# Designing a minibinder for an acyl carrier protein

How do you take hold of a small, acidic protein whose greasy side chains sit right beside its carboxylates? Hydrophobic groups favour burial, while charges pay a price for leaving water, and a binder has to accommodate both. That was the problem posed by our target, an acyl carrier protein from Actinomycetes.

The target sequence was: MTIADIIKDILVTKLYVESSPDEIALDDHFHRDLGVDSLGFVELRYQVEEKFGISVSDDDFNPENFMSIGTLVAYIEKAQTAAVPAVK

The starting minibinder, of 85 residues, was: SNIIIFLVKIVFKVVYIIFKKTPPEKLFYNYAGFLTEEEIKNPKSFYERLKAYVKRRFPDDPELVKLLVELIEEHYEEFEKEYNQ

Folding the sequences together gives this model.
């Protein structure tokens, strides 16, 4: 499953977005297009950390990174490949 | 004043317990950007949905769910006192 496929599954099964995964596009905005509310973003942050083995800092947990499926995919790919030490 | 502050604080307390991450009181403004107008206008519904969320999220951990639900209900009682229902 791709990163996008996993995110779409989270949206349907954990956040109860009305659209089916096949109807959800990468350019769909979580809030405006899919109706995700603030609790949905909390769950999404958690699921992203668990499913992809990354840490989403409070600075990165923001509406820009969590704007659309496409922007979140790009964020996750960057976070998975970055070797930035957390110590500093 | 702020309904926003109450909502952010309870979410951050729940998130802190679940994830053992960043103290919630330091970075409230980033999360406030995710709050919707409907959530701010209907805090009682928000607290009910937060309880439903933790129950759904942790079906195999009833002790955690109980702790979180009690925390959410206690925080809601504090909110009601502040805003006189």
């Amino acid at each position: 499953m791709t990163i996008a496929d996993i995110i779409k599954d989270i949206l349907v099964t954990k956040l109860y977005v009305e659209s089916s995964p096949d109807e959800i596009a990468l350019d769909d905005h979580f809030h405006r297009d899919l109706g995700v509310d603030s609790l949905g973003f909390v769950e999404l942050r958690y699921q992203v950390e668990e499913k992809f083995g990354i840490s989403v800092s409070d600075d990165d947990f923001n509406p820009e990174n969590f704007m659309s499926i496409g922007t979140l995919v790009a964020y996750i790919e960057k976070a998975q490949t970055a070797a930035v030490p957390a110590v500093k | 004043s702020n309904i926003i502050i109450f909502l952010v604080k309870i979410v951050f307390k729940v998130v802190y317990i679940i994830f053992k991450k960043t103290p919630p009181e330091k970075l409230f403004y980033n999360y406030a950007g995710f709050l919707t107008e409907e959530e701010i206008k209907n805090p009682k519904s928000f607290y009910e949905r937060l309880k439903a969320y933790v129950k759904r999220r942790f079906p195999d951990d009833p002790e955690l769910v109980k702790l979180l639900v009690e925390l959410i209900e206690e925080h809601y009682e504090e909110f009601e006192k502040e805003y006189n229902q």

The structures and the changes in binding were all predicted by computation, and none was checked by measurement.

The site included a target helix running from Ser38 to Glu49, with Asp37 just before it, and a loop carrying Asp58, Asp59, Phe61, Pro63 and Phe66. The binder laid its first and fourth helices against the target helix, while its second reached across to the loop. Each mutant was built on the running best and compared with it.

## Along the target helix

We began with binder Phe19 to Arg, which in the model appeared to enhance binding. The phenylalanine, on the first helix, had packed against target Tyr46. The arginine instead formed a salt bridge with target Glu49, hydrogen-bonded to the backbone of Val56 and lay against Arg45, despite their like charges. Binder Arg57 lost its hydrogen bond to target Tyr46. A long polar side chain presumably suited this charged rim better than a ring did, and the mutant became the running best.

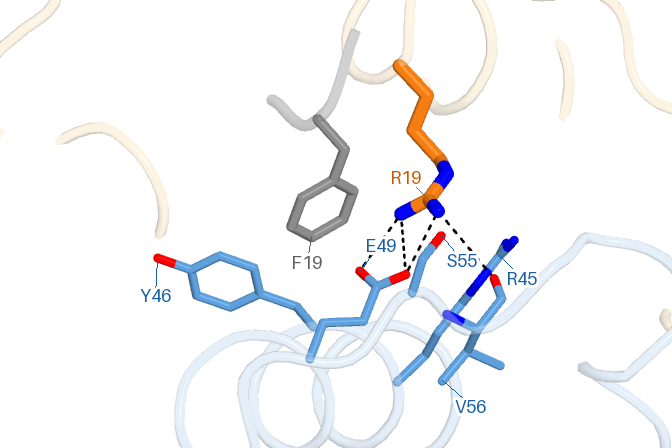
Binder Phe19 to Arg near target Arg45, Tyr46, Glu49 and Val56, with the old side chain in gray, the new one in orange and target residues in blue. Throughout, dashed lines are the polar contacts of just the one model drawn; some don't hold up in repeat predictions, and the text doesn't count them.

Next came Tyr53 to Leu, on the binder's fourth helix, and predicted binding deteriorated. The tyrosine had rested on target Val42 and Glu43 and hydrogen-bonded to the glutamate. Leucine touched only target Leu39. It probably lacked both the reach and the polar tip to cover this stretch, so Tyr53 stayed.

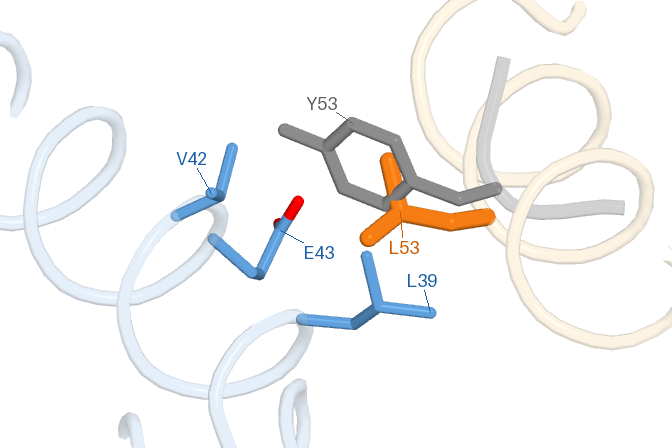
Binder Tyr53 to Leu beside target Leu39, Val42 and Glu43.

## Between the helix and the loop

Tyr31 to Phe, on the binder's second helix, appeared inconsequential for modelled binding. Removing the hydroxyl cost the hydrogen bonds to the side chain and backbone of target Ser38, but the ring still sat against Ser38, Val42 and Phe61. That suggested the ring was doing most of the work. The running best kept its tyrosine.

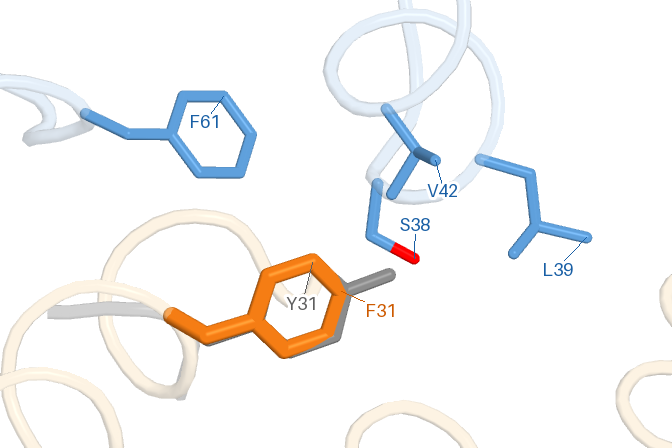
Binder Tyr31 to Phe among target Ser38, Leu39, Val42 and Phe61.

Per the model, binder Phe34 to Tyr probably impaired recognition of the target. One turn further along the same helix, Phe34 had nestled among target Ser38, Phe41, Phe61, Asn62, Pro63 and Phe66. Tyrosine gained a backbone hydrogen bond with Ser38 but lost Phe61, Asn62 and Phe66. Other contacts rearranged too, and binder Tyr53 lost its hydrogen bond to target Glu43. The likely trouble was fitting a hydroxyl into a largely nonpolar pocket, and the mutation was dropped.

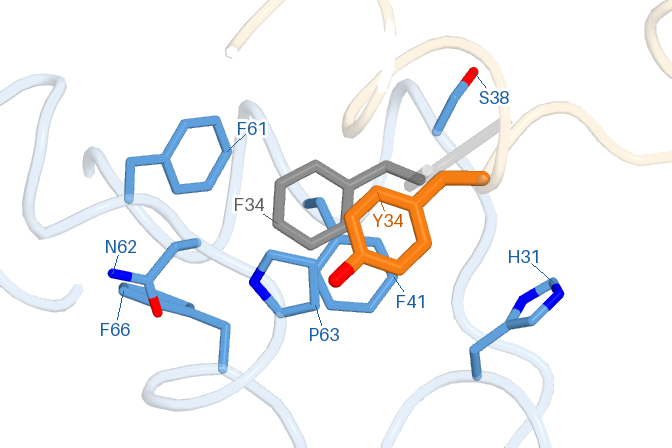
Binder Phe34 to Tyr with target Ser38, Phe41, Phe61, Pro63 and Phe66.

## Around Asp58, Asp37 and Ser38 of the target

The next mutant combined Ile17 to Tyr, Pro24 to Ser and Arg49 to Lys in the binder, and was predicted to be strongly affinity-enhancing. Position 17 had no lasting contact with the target before or after. Lys49 preserved the salt bridge with target Asp37, though it gave up the arginine's packing on Leu39. In a binder loop, Pro24 had merely leaned on target Asp58, whereas serine hydrogen-bonded to it through both side chain and backbone.

Proline has no backbone NH to offer a carboxylate, so the serine was an attractive explanation, but no mutant isolated it. All three mutations entered the running best.

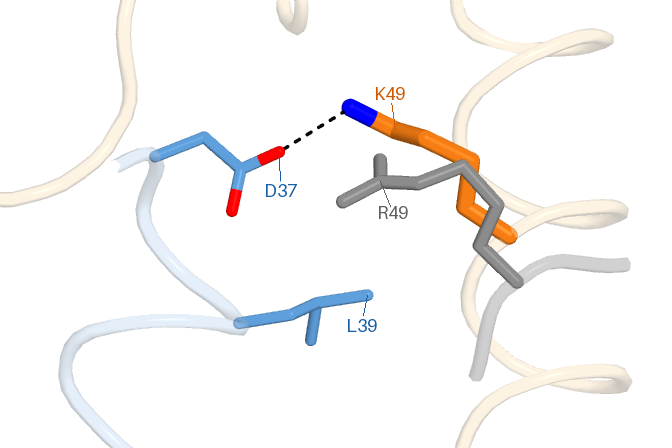
Binder Arg49 to Lys next to target Asp37 and Leu39.

With binder Tyr31 to Phe on this new background, the predicted interaction was essentially unaffected. Again the hydrogen bonds to target Ser38 disappeared, and again the ring held its place against Ser38 and Val42. The hydroxyl looked dispensable in both settings, although Tyr31 was retained.

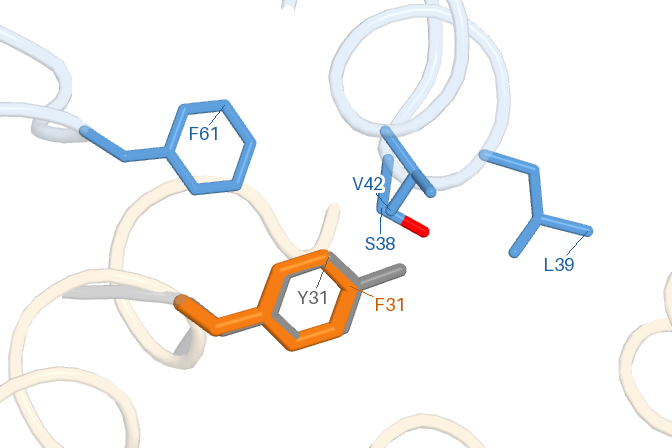
Binder Tyr31 to Phe on the updated design, with target Ser38, Leu39, Val42 and Phe61.

What we modelled next was binder Glu39 to Thr, and it appeared to impair binding severely. Despite sitting close to the like charge of target Asp37, this third-helix glutamate had hydrogen-bonded to the side chain and backbone of Ser38. Exposed NH groups at the start of a helix are natural partners for a carboxylate, and threonine may have been too short to substitute. The mutant could not be placed reliably on the target, so that remained an inference. Glu39 stayed.

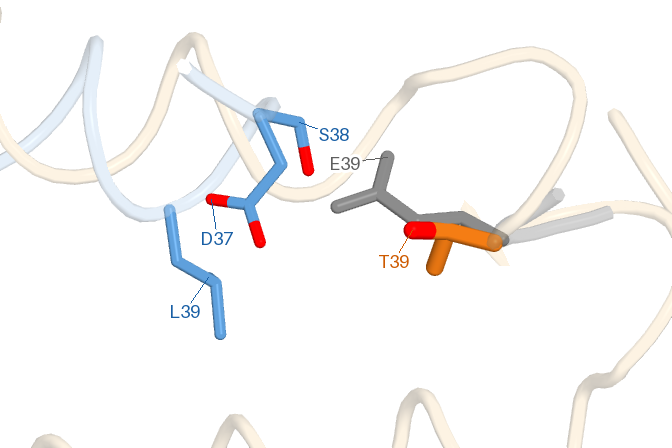
Binder Glu39 to Thr laid onto the earlier design's pose, with target Asp37, Ser38 and Leu39.

## The flanks of the target helix

For the binder combination Val11 to Ile, Leu35 to Phe and Arg57 to Glu, predicted binding fell sharply. Position 11 only grazed target Leu39 and Val42 either way, and Phe35 made firmer contact with Ser38 than leucine had. Arg57 had lain against target Tyr46, while its replacement put a negative charge near Glu43. Binder Tyr31 also lost a hydrogen bond to target Ser38. Charge repulsion was a plausible culprit, but the mutations were not separated, and none was kept.

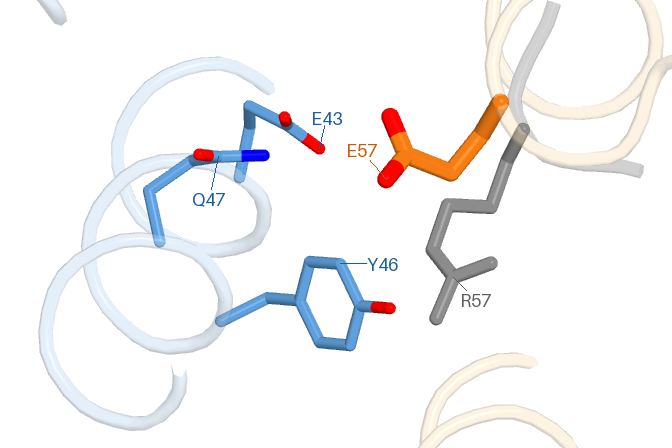
Binder Arg57 to Glu near target Glu43, Tyr46 and Gln47.

Lys49 to Leu, on the binder's fourth helix, appeared to make little difference to computed binding. The salt bridge with target Asp37 vanished, and leucine just brushed Leu39. Exposed ion pairs often gain little over contact with water, which might explain the indifference. The running best kept Lys49.

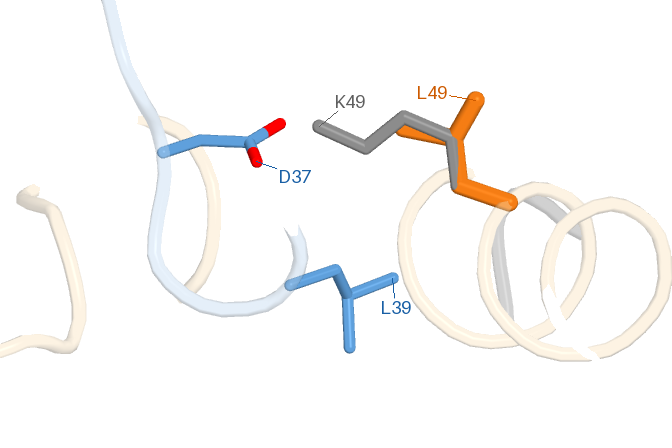
Binder Lys49 to Leu beside target Asp37 and Leu39.

## The binder's first and second helices

According to the model, binder Tyr31 to His probably weakened recognition a great deal. The binder adopted a different pose, in which the histidine had left target Ser38 and Val42 and only skimmed the target's own His31. Since phenylalanine had been tolerated, the missing hydroxyl was an unlikely cause. More probably, a smaller, more polar ring could not supply the same hydrophobic packing. The mutation was set aside.

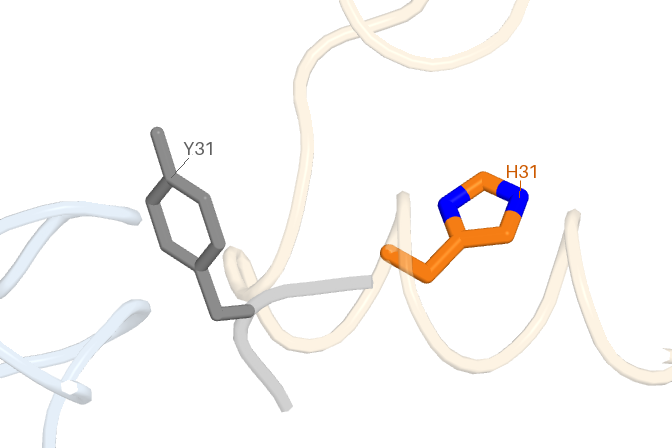
Binder Tyr31 to His, with the old binder laid onto the new pose and no target residue near enough to draw.

Binder Phe12 to Met came out as affinity-enhancing in the prediction. Neither side chain, on the first helix, made a persistent contact with the target. Some way off, binder Lys26 gained packing on target Asp58 and a salt bridge with Asp59. A subtle shift within the binder was possible, but the contacts did not show how one change led to the other. This mutant became the running best.

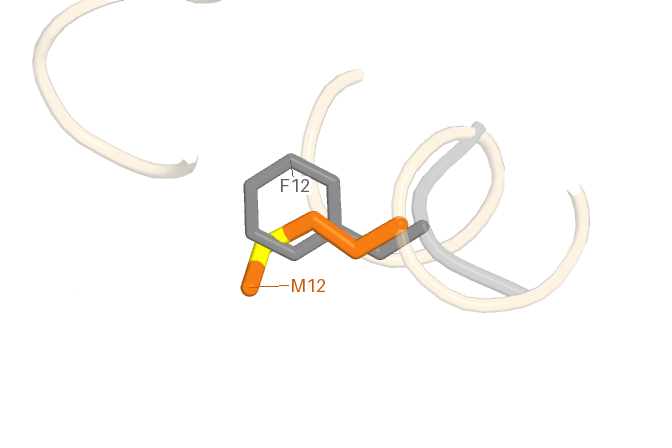
Binder Phe12 to Met, with no target residue near enough to draw.

## Across the site, from Ser38 to Asp58

Under the binder mutations Val15 to Ile, Ser24 to Asp and Glu39 to Lys, the modelled interaction was heavily disfavoured. No trustworthy complex emerged. Beforehand, Val15 had packed on target Val42, Ser24 had hydrogen-bonded to Asp58, and Glu39 to Ser38. An aspartate might have repelled Asp58, and lysine could not accept hydrogen bonds as glutamate had. The blame could not be divided, and all three were discarded.

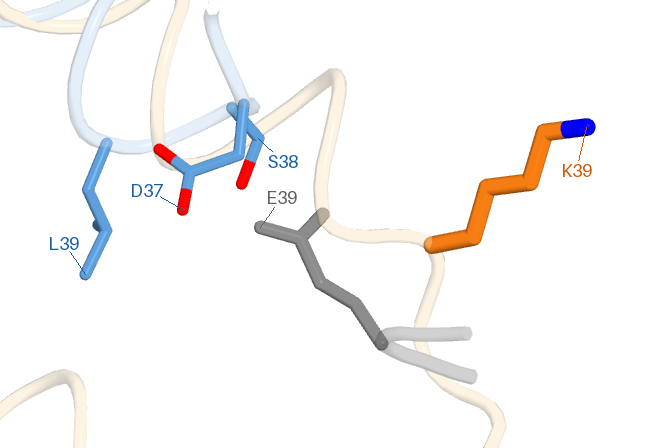
Binder Glu39 to Lys laid onto the earlier design's pose, with target Asp37, Ser38 and Leu39.

We then modelled Leu27 to Arg, Tyr31 to His and Glu39 to Met in the binder, which together appeared to damage binding badly. Here too the placement was unreliable. The mutant replaced a leucine that had packed on target Asp58 and Phe61, along with both residues that hydrogen-bonded to Ser38. His31 alone had already brought a large predicted loss, so we learned little about the other two, and the running best stood.

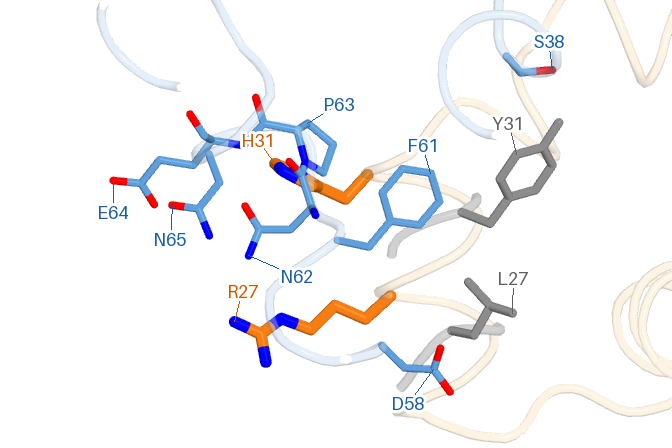
Binder Tyr31 to His and Leu27 to Arg laid onto the earlier design's pose, with target Ser38, Asp58, Phe61 and Asn62.

## The charged rim and the aromatic pocket

With binder Arg19 to Glu, predicted binding persisted about unchanged. The charge reversal swapped partners: glutamate formed a salt bridge with target Arg45 and now faced a like charge in Glu49. The hydrogen bond to target Val56 went, as did binder Lys26's contacts with Asp58 and Asp59. Because this rim offered both charges, either sign could apparently find a partner. Arg19 remained.

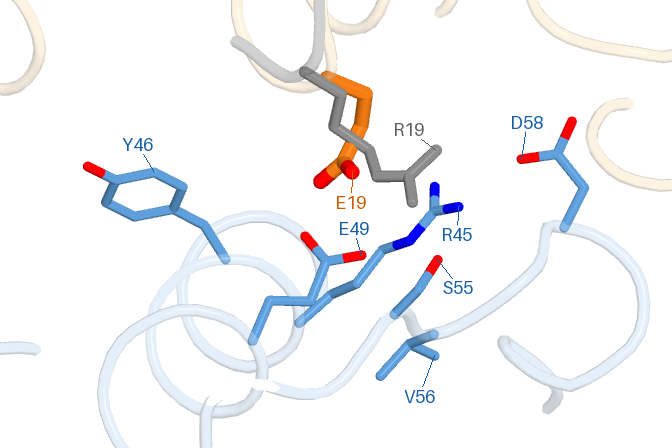
Binder Arg19 to Glu among target Arg45, Tyr46, Glu49 and Val56.

Binder Phe34 to Val appeared highly detrimental to predicted binding. The model found no convincing arrangement of the complex, so there were no new contacts to inspect. A short, branched side chain would presumably have left much of the pocket between target Phe41, Phe61, Pro63 and Phe66 empty. Phe34 was kept.

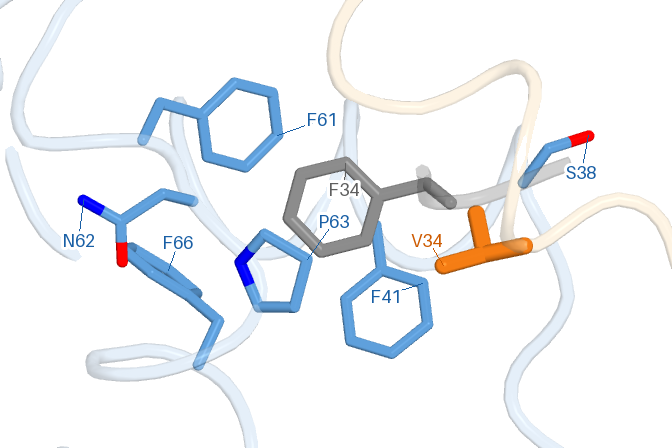
Binder Phe34 to Val laid against target Ser38, Phe41, Phe61, Pro63 and Phe66.

Per the model, binder Ile18 to Tyr, Phe34 to Met and Arg57 to Thr together probably caused a large loss of recognition. Ile18 had packed on target Tyr46, and Arg57 had by then engaged both Tyr46 and Glu43. Neither replacement kept a stable contact. Met34 still reached target Phe41, Phe61, Asn62 and Pro63 but missed Ser38 and Phe66, and binder Tyr53 lost its hydrogen bond to target Glu43. Any of these losses could have contributed, and the mutant was not adopted.

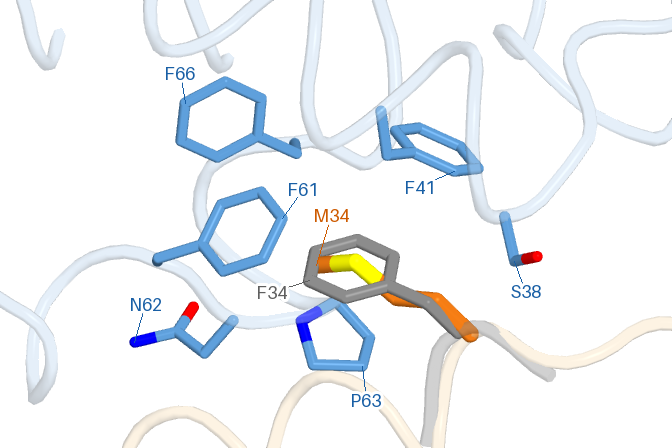
Binder Phe34 to Met with target Ser38, Phe41, Phe61, Pro63 and Phe66.

## The interface as a whole

The best design overall carried Phe12 to Met, Ile17 to Tyr, Phe19 to Arg, Pro24 to Ser and Arg49 to Lys. It was predicted to bind far better than the start, and its interface was modelled with confidence.

Its sequence was: SNIIIFLVKIVMKVVYYIRKKTPSEKLFYNYAGFLTEEEIKNPKSFYEKLKAYVKRRFPDDPELVKLLVELIEEHYEEFEKEYNQ

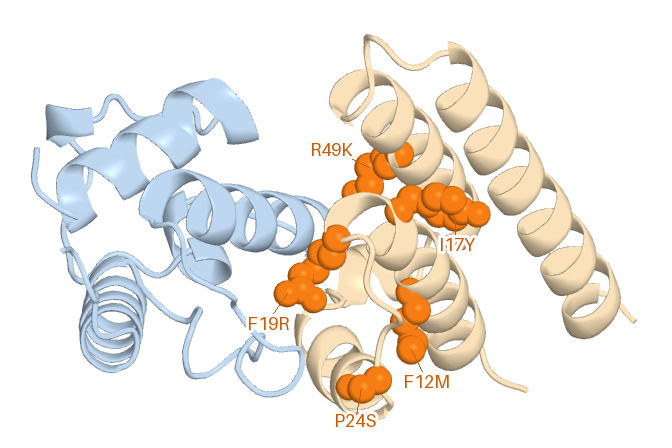
The whole final complex, with the target in pale blue, the binder in pale orange and the side chains that differ from the start as orange spheres.

So what did this target want? The predictions favoured phenylalanine at binder position 34, filling the pocket by target Phe41, Phe61 and Phe66, and tyrosine or phenylalanine at 31, over Ser38 and Val42. They favoured glutamate at binder 39, bonded to target Ser38, and tyrosine at 53, reaching Val42 and Glu43. Support for serine at binder 24, facing target Asp58, and arginine at 57, near Glu43 and Tyr46, came only from combined mutations.

The edges were more forgiving. Binder position 19 did better in the model with arginine than phenylalanine and accepted glutamate, while 49 did not need its salt bridge. Methionine at 12 was favoured for no clear reason.

The predictions argued against shrinking binder Phe34 or adding a hydroxyl to it, against histidine at 31, and against shortening Glu39 or Tyr53. More tentatively, they discouraged placing acids next to target Glu43 or Asp58.